The target was the human putative ubiquitin-like protein FUBI-like protein ENSP00000310146.

Target sequence: MRGRRRAWRGAWRGGGAADLSLLCPQVAYVRARELHTLEVTGLETVAQSKAHVASLEGLIPEDKVVLLAGSPLQNEATLGQCGVEALTTLEVVGRRLGVHNV

Starting antibody Fv, numbered sequentially along each chain: VH: EVQLVESGGGLVQPGRSLRLSCTASGFNFKNYYMSWVRQAPGKGLEWVAEIQPIDNGSHTEYAESVKGRFTISRDDSKSIVYLQMNSLRTEDTALYYCTRLYFHPDYDEDDYYESMDVWGKGTTVTVSS VL: DIQMTQSPSSVSASVGDRVTITCRASQSVGSYLNWYQQKPGKAPKLLIYAASSLQSGVPSRFSGSGSGTDFTLTISSLQPEDFASYFCQQDDSLPLTFGGGTKVEME

In silico complex, binder last:
């Protein structure tokens, strides 16, 4: 059955993106101009997630930065490395030049 | 609760060294830009240094007044930011604050704004003969 | 470097007064301006970011306005806990720079 986690040994144990032992996609959100739902395993890079949302909104991904709880994420990091978990919201906004090269 | 706690300040003679520590708790420390800001007695605030997350290569920036003498570093396994201060001068006398940088999204302007949203209580460095 | 100039350097005011503090940047910083409050013996606390956006938990009597080079922090009705020093800070470019501060004192 698609979209539902299966229990094994009596219990499903939901974790952050770093808990890949179940290999079940989890639901996360990405906010740009609109809010999008994404299925994530934690193995995706920030760049991949940004490119996906940018394609949905017709944006140029190189012009955007991804924020998690007020911190800018690096393109090469995986969502699991960044601590993205189920029901986490990522935020996509325009990239600034001048202060920090995010 | 998000907290920053500085330590390692003290009285030292000019030309000596000190290392300040800032212990962070209550947030995913490794993802955040961290900085040091100082305040000389009865004076305003001066930005000293910042360090980027390890995923960004831990790049650093310094105020011109401390460049070459101070080194900011981080240990993400301990959630600690350091400021190694070498060749100390009397004008380095100040209360040193550790700060977290917060990036505020603005979807309407397609932009973000940066602020120091969390400050420690500070640790005092006195450089005197 | 962007110089930030605050005025006045101090103001004496009473509870209930409207207090206005100004900050001027030596070049345009757009809306990349923060305001901090510092009570005696305490760390600074963020009040306003993006020139006019109120930080969570900050009372609505605080407001910020301006863009470019001229900025204003207003306390609409001063409360006893508002006697403090106030600092502006630009986040347009490195080095990050602060205004010299404005001390709001009880008269």
């Amino acid at each position: 059955m698609r979209g539902r986690r299966r229990a094994w040994r009596g219990a499903w144990r939901g974790g952050g993106a770093a808990d890949l032992s179940l290999l079940c996609p989890q639901v996360a959100y990405v906010r740009a101009r609109e809010l999008h739902t994404l299925e994530v395993t934690g193995l995706e890079t920030v760049a991949q997630s940004k490119a996906h949302v940018a394609s949905l909104e017709g944006l140029i991904p190189e012009d955007k930065v991804v924020l998690l709880a007020g911190s800018p994420l690096q393109n090469e990091a995986t969502l699991g490395q960044c601590g993205v978990e189920a029901l986490t919201t990522l935020e996509v906004v325009g990239r600034r030049l001048g202060v920090h090269n995010v | 609760e998000v907290q920053l706690v500085e330590s390692g300040g003290g009285l030292v003679q000019p030309g000596r060294s000190l290392r300040l520590s800032c212990t962070a708790s209550g947030f995913n420390f490794k993802n955040y830009y961290m900085s040091w800001v100082r305040q000389a007695p009865g004076k305003g605030l001066e930005w000293v240094a910042e360090i980027q997350p390890i995923d960004n290569g831990s790049h650093t920036e310094y105020a011109e007044s401390v460049k070459g003498r101070f080194t900011i570093s981080r240990d993400d396994s301990k959630s600690i930011v350091y400021l190694q201060m070498n060749s100390l001068r009397t004008e380095d006398t100040a209360l040193y604050y550790c700060t977290r940088l917060y990036f505020h999204p603005d979807y309407d302007e397609d932009d973000y704004y940066e602020s120091m949203d969390v400050w420690g209580k500070g640790t005092t460095v006195t450089v005197s003969s | 470097d962007i110089q930030m100039t605050q005025s006045p350097s101090s103001v004496s005011a009473s509870v209930g007064d409207r207090v206005t503090i100004t900050c001027r940047a030596s070049q345009s910083v757009g809306s990349y301006l923060n305001w901090y409050q510092q009570k005696p013996g305490k760390a600074p606390k963020l009040l306003i970011y993006a020139a006019s956006s109120l930080q969570s938990g900050v009372p609505s009597r605080f407001s910020g306005s301006g863009s470019g080079t001229d900025f204003t922090l207003t306390i609409s009705s001063l409360q006893p806990e508002d006697f403090a020093s106030y600092f502006c800070q630009q986040d347009d470019s490195l080095p990050l720079t602060f205004g010299g501060g404005t001390k709001v004192e009880m008269e």

All structures and binding outcomes here were computed, and none was measured in an experiment.

## Step 1: VH 32, 56, 105 and VL 32

With VH Y32T, N56Y and P105W plus VL Y32D, the design ranked far lower than the start. No reliable complex emerged, so new contacts could not explain the drop. Originally, VH Y32 hydrogen-bonded to the target's A69 backbone and lay against S71, while VH P105 nestled against target L67 and E91, where tryptophan may have been too bulky.

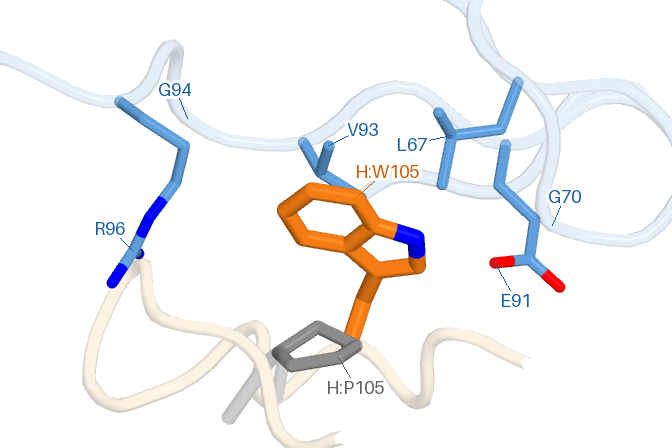
VH P105W near target L67 and E91, with the old side chain gray, the new one orange and the target's residues blue. Throughout, dashed lines are the polar contacts of just the one model drawn; the discussion ignores those that don't recur across predictions.

## Step 2: VH 32, 101, 102 and VL 92

VH Y32L, L101Y and Y102R with VL D92N were predicted to diminish binding greatly relative to the start. Lacking a hydroxyl, VH L32 lost the bond to target A69, and VH R102 kept its packing on target G70 but not A69. Both tyrosines probably suited this target loop better.

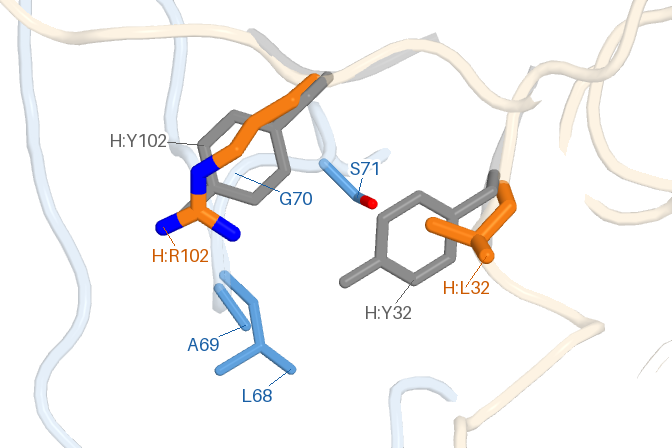
VH Y32L and Y102R beside target A69, G70 and S71.

## Step 3: VH 30, 31 and 105

After VH K30D, N31Y and P105F, computed binding went down sharply. VH K30 and N31 had hydrogen-bonded to the backbone of target Q81 and C82, respectively. The new pose was too uncertain to interpret, though a large aromatic had again replaced VH P105.

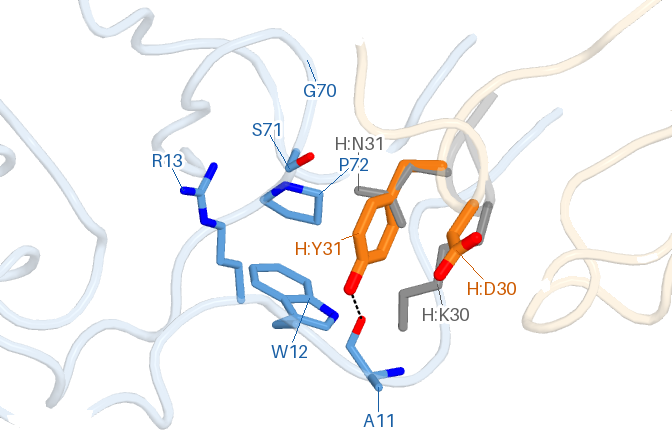
VH N31Y and K30D near target W12, R13 and S71, with the old binder laid onto the new pose.

## Step 4: VH 32, 110 and VL 32

Combining VH Y32Q and D110T with VL Y32D ranked far lower, leaving the start as the current lead. VL D32 formed a salt bridge with target R96, but VH T110 gave up the one with target K64. VH Q32 bonded to target S71 instead of A69, and CDR-H1 lost its bonds to target Q81 and C82. These losses apparently outweighed the gains.

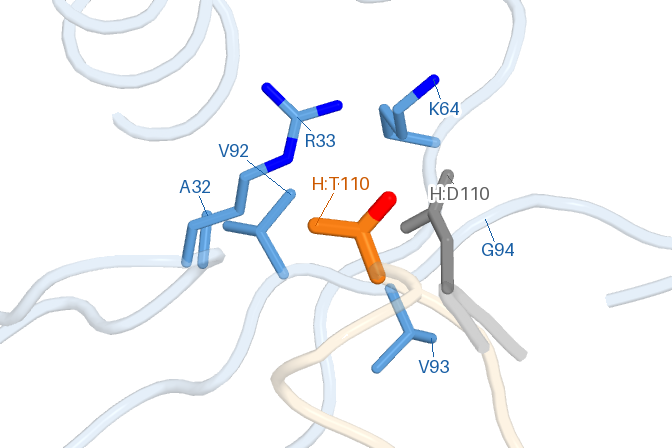
VH D110T among target A32, R33, K64 and G94.

## Step 5: VH 33, 101 and 111

The swaps VH Y33F, L101I and D111L were predicted to boost binding and were carried forward. VH F33 kept its contacts with target P72 and H100 and added V102, a nonpolar neighbor that may favor a ring without a hydroxyl. VH I101 only grazed the target, and VH L111 lost its predecessor's packing on target R96. Phenylalanine was a plausible contributor but was not tried alone.

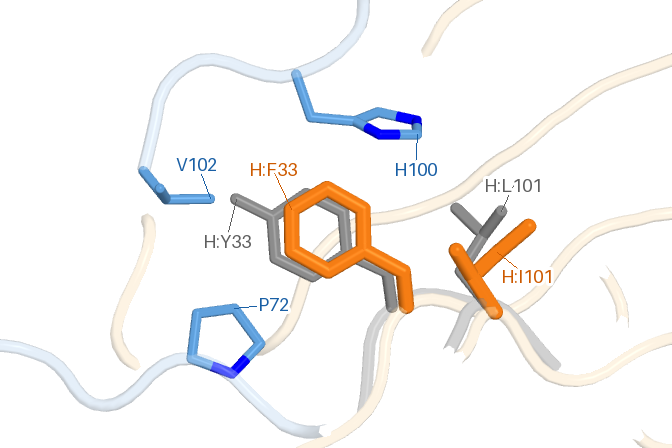
VH Y33F and L101I with target P72, H100 and V102.

## Step 6: VH 28, 30, 55 and 56

With VH N28F, K30N, D55N and N56F, computed binding went up, and this became the current lead. Where asparagine had only brushed the surface, VH F56 rested on target P72, L73, Q74 and V102. VH F28 traded a hydrogen bond for packing on target C82 and G83, while VH N30 and N55 made little contact. Added nonpolar burial seemed to repay the lost hydrogen bonds.

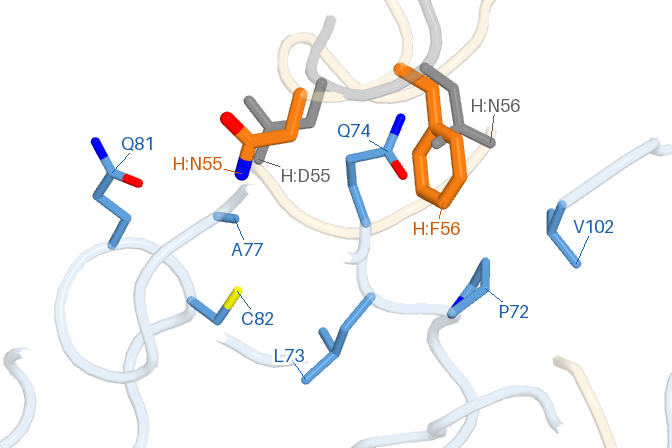
VH N56F and D55N near target P72, L73, Q74 and V102.

## Step 7: VH 33, 55 and 110

The variant carrying VH F33P, N55D and D110Y ranked lower than the current lead. VH P33 lost the ring's packing on target H100 and V102 and scarcely reached P72. VH Y110 spread over target L59, K64, V92 and V93 but could not form the salt bridge. Neither that packing nor the return of VH D55 to target Q74 appeared to compensate.

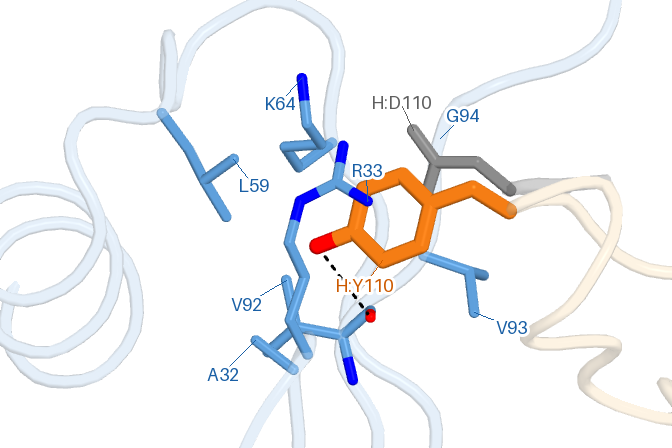
VH D110Y beside target L59, K64, V92 and V93.

## Step 8: VH 52 and VL 32, 94

VH Q52A with VL Y32W and L94Y ranked slightly higher, and all three joined the current lead. VL Y94 stayed against target V99 and added a hydrogen bond to the H100 backbone, which a leucine side chain cannot make and which may have helped. VL W32 covered target R96 as tyrosine had, and VH 52 made no lasting contact in either form.

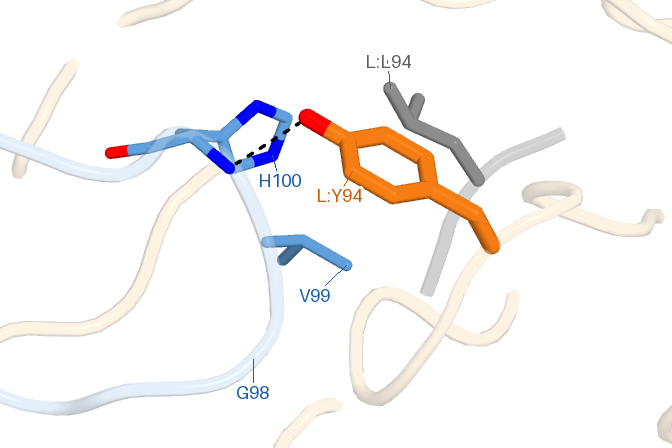
VL L94Y next to target G98, V99 and H100.

## Step 9: VH 32, 106 and 110

VH Y32Q, D106Y and D110Y sent computed binding steeply down. VH Y110 packed widely and hydrogen-bonded to target R33 and E57, while VH Y106 found no steady partner. As in step 4, the bond to target A69 and the bridge to K64 both vanished, suggesting that extra contacts could not substitute for them.

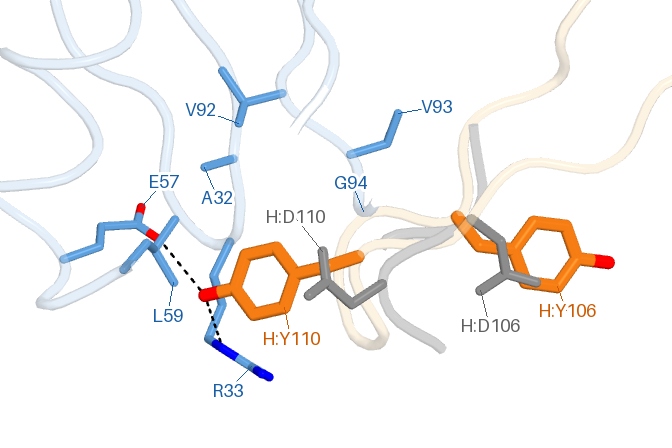
VH D110Y and D106Y near target R33, E57 and V93.

## Step 10: VH 55 and VL 32, 91, 94

Introducing VH N55Q with VL W32Y, D91E and Y94L left the ranking about level, so the current lead stayed. VH Q55 still met target Q74, and VL E91 preserved the salt bridge to target R96. VL 91 and 94 lost their hydrogen bonds to target H100, but VH E114 gained one, possibly offsetting the loss.

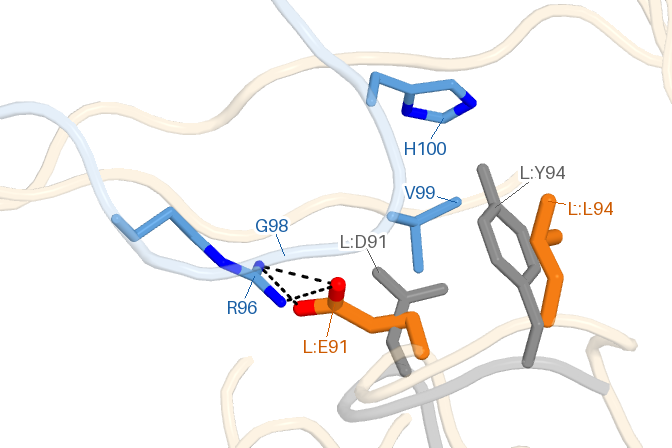
VL D91E and Y94L with target R96, V99 and H100.

## Step 11: VH 30, 109 and VL 32

Following VH N30K and E109D with VL W32Y, predicted binding was essentially unchanged, and the swaps were not kept. VH K30 regained its bond to the target Q81 backbone, and VH D109 stayed clear of the interface. VL Y32 lay against target R96, suggesting that either aromatic ring could serve there.

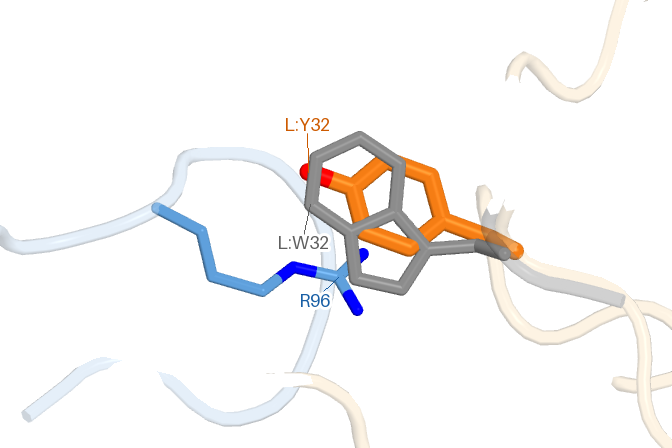
VL W32Y beside target R96.

## Step 12: VH 32, 33 and VL 94

VH Y32S and F33S plus VL Y94A were predicted to diminish binding severely. VH S32 bonded to target S71 in place of A69, while VH S33 and VL A94 lost steady contact altogether. The small side chains probably could not reach the surface formed by target P72, V99, H100 and V102.

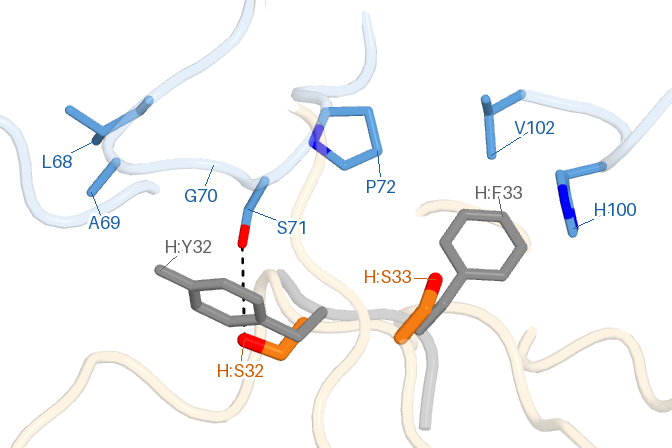
VH Y32S and F33S near target A69, S71, P72 and H100.

## Step 13: VH 105, 110, 111 and VL 32

With VH P105V, D110K and L111D and VL W32Y, the design ranked lower. VH V105 exchanged target L67 for V93, and reversing the charge at VH 110 removed the bridge to target K64. VH D111 paired with target R96, apparently without making up the difference.

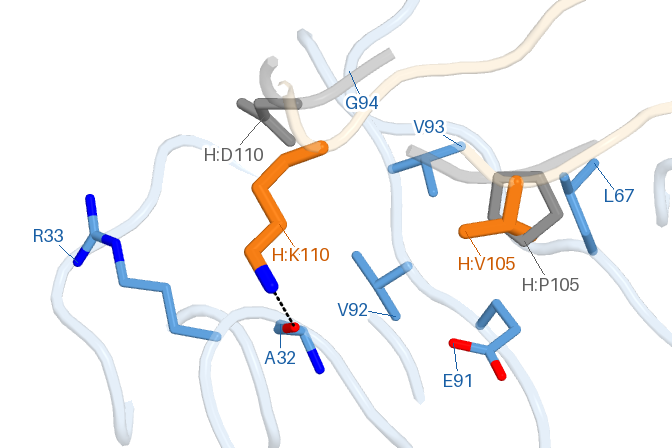
VH D110K and P105V among target A32, L67, E91 and V93.

## Step 14: VH 56, 110 and VL 32

When VH F56D and D110K accompanied VL W32Y, computed binding went down. VH D56 abandoned the largely nonpolar patch around target P72 and L73, and VH K110 put a positive charge near target R33. Either could have hurt, whereas VL Y32 remained against target R96.

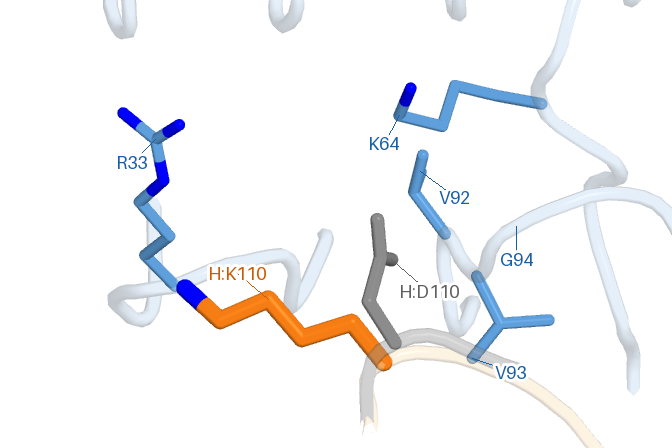
VH D110K near target R33, K64 and G94.

## Step 15: VH 33, 105 and VL 94

VH F33S and P105K with VL Y94A ranked lower than the current lead. VH K105 gained backbone hydrogen bonds and a salt bridge to target E91, but left L67 and approached the like-charged R31. VH S33 and VL A94 merely skimmed target H100 and V99, respectively, so lost aromatic packing probably contributed.

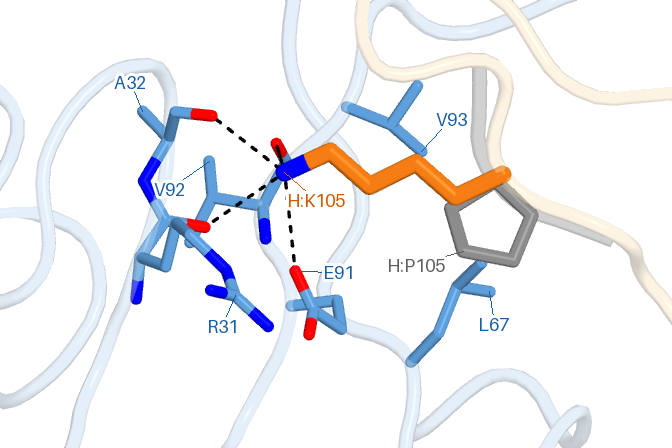
VH P105K beside target R31, L67 and E91.

## What the predictions favored

The best design came from step 8 and ranked far higher than the start, with a confidently predicted interface. It carried VH N28F, K30N, Y33F, Q52A, D55N, N56F, L101I and D111L, plus VL Y32W and L94Y.

Final sequence: VH: EVQLVESGGGLVQPGRSLRLSCTASGFFFNNYFMSWVRQAPGKGLEWVAEIAPINFGSHTEYAESVKGRFTISRDDSKSIVYLQMNSLRTEDTALYYCTRIYFHPDYDEDLYYESMDVWGKGTTVTVSS VL: DIQMTQSPSSVSASVGDRVTITCRASQSVGSWLNWYQQKPGKAPKLLIYAASSLQSGVPSRFSGSGSGTDFTLTISSLQPEDFASYFCQQDDSYPLTFGGGTKVEME

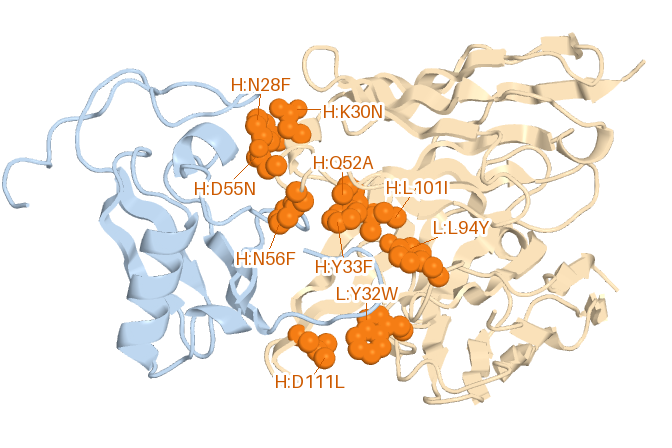
The final complex, with the target pale blue, the binder pale orange and side chains that differ from the start as orange spheres.

Because swaps always came in groups, the preferences at single positions were inferences. The predictions favored aromatic rings over the target's loops: VH F33 and F56 around target P72 and V102, VH F28 at target C82 and G83, and VH Y32 and Y102 along target A69 to S71. In CDR-H3, the unchanged F103, Y107 and Y112 supplied further packing, and compact P105 fitted against target L67 and E91.

They also favored acidic side chains at VH 110, facing target K64, and VL 91, facing target R96. Tryptophan or tyrosine served at VL 32, and tyrosine or leucine at VL 94.

The changes to avoid were replacing VH Y32, P105 or D110, removing the ring at VH 33 or 56, and shrinking VL 94 to alanine. Every design containing one of these ranked lower, even when it gained contacts elsewhere.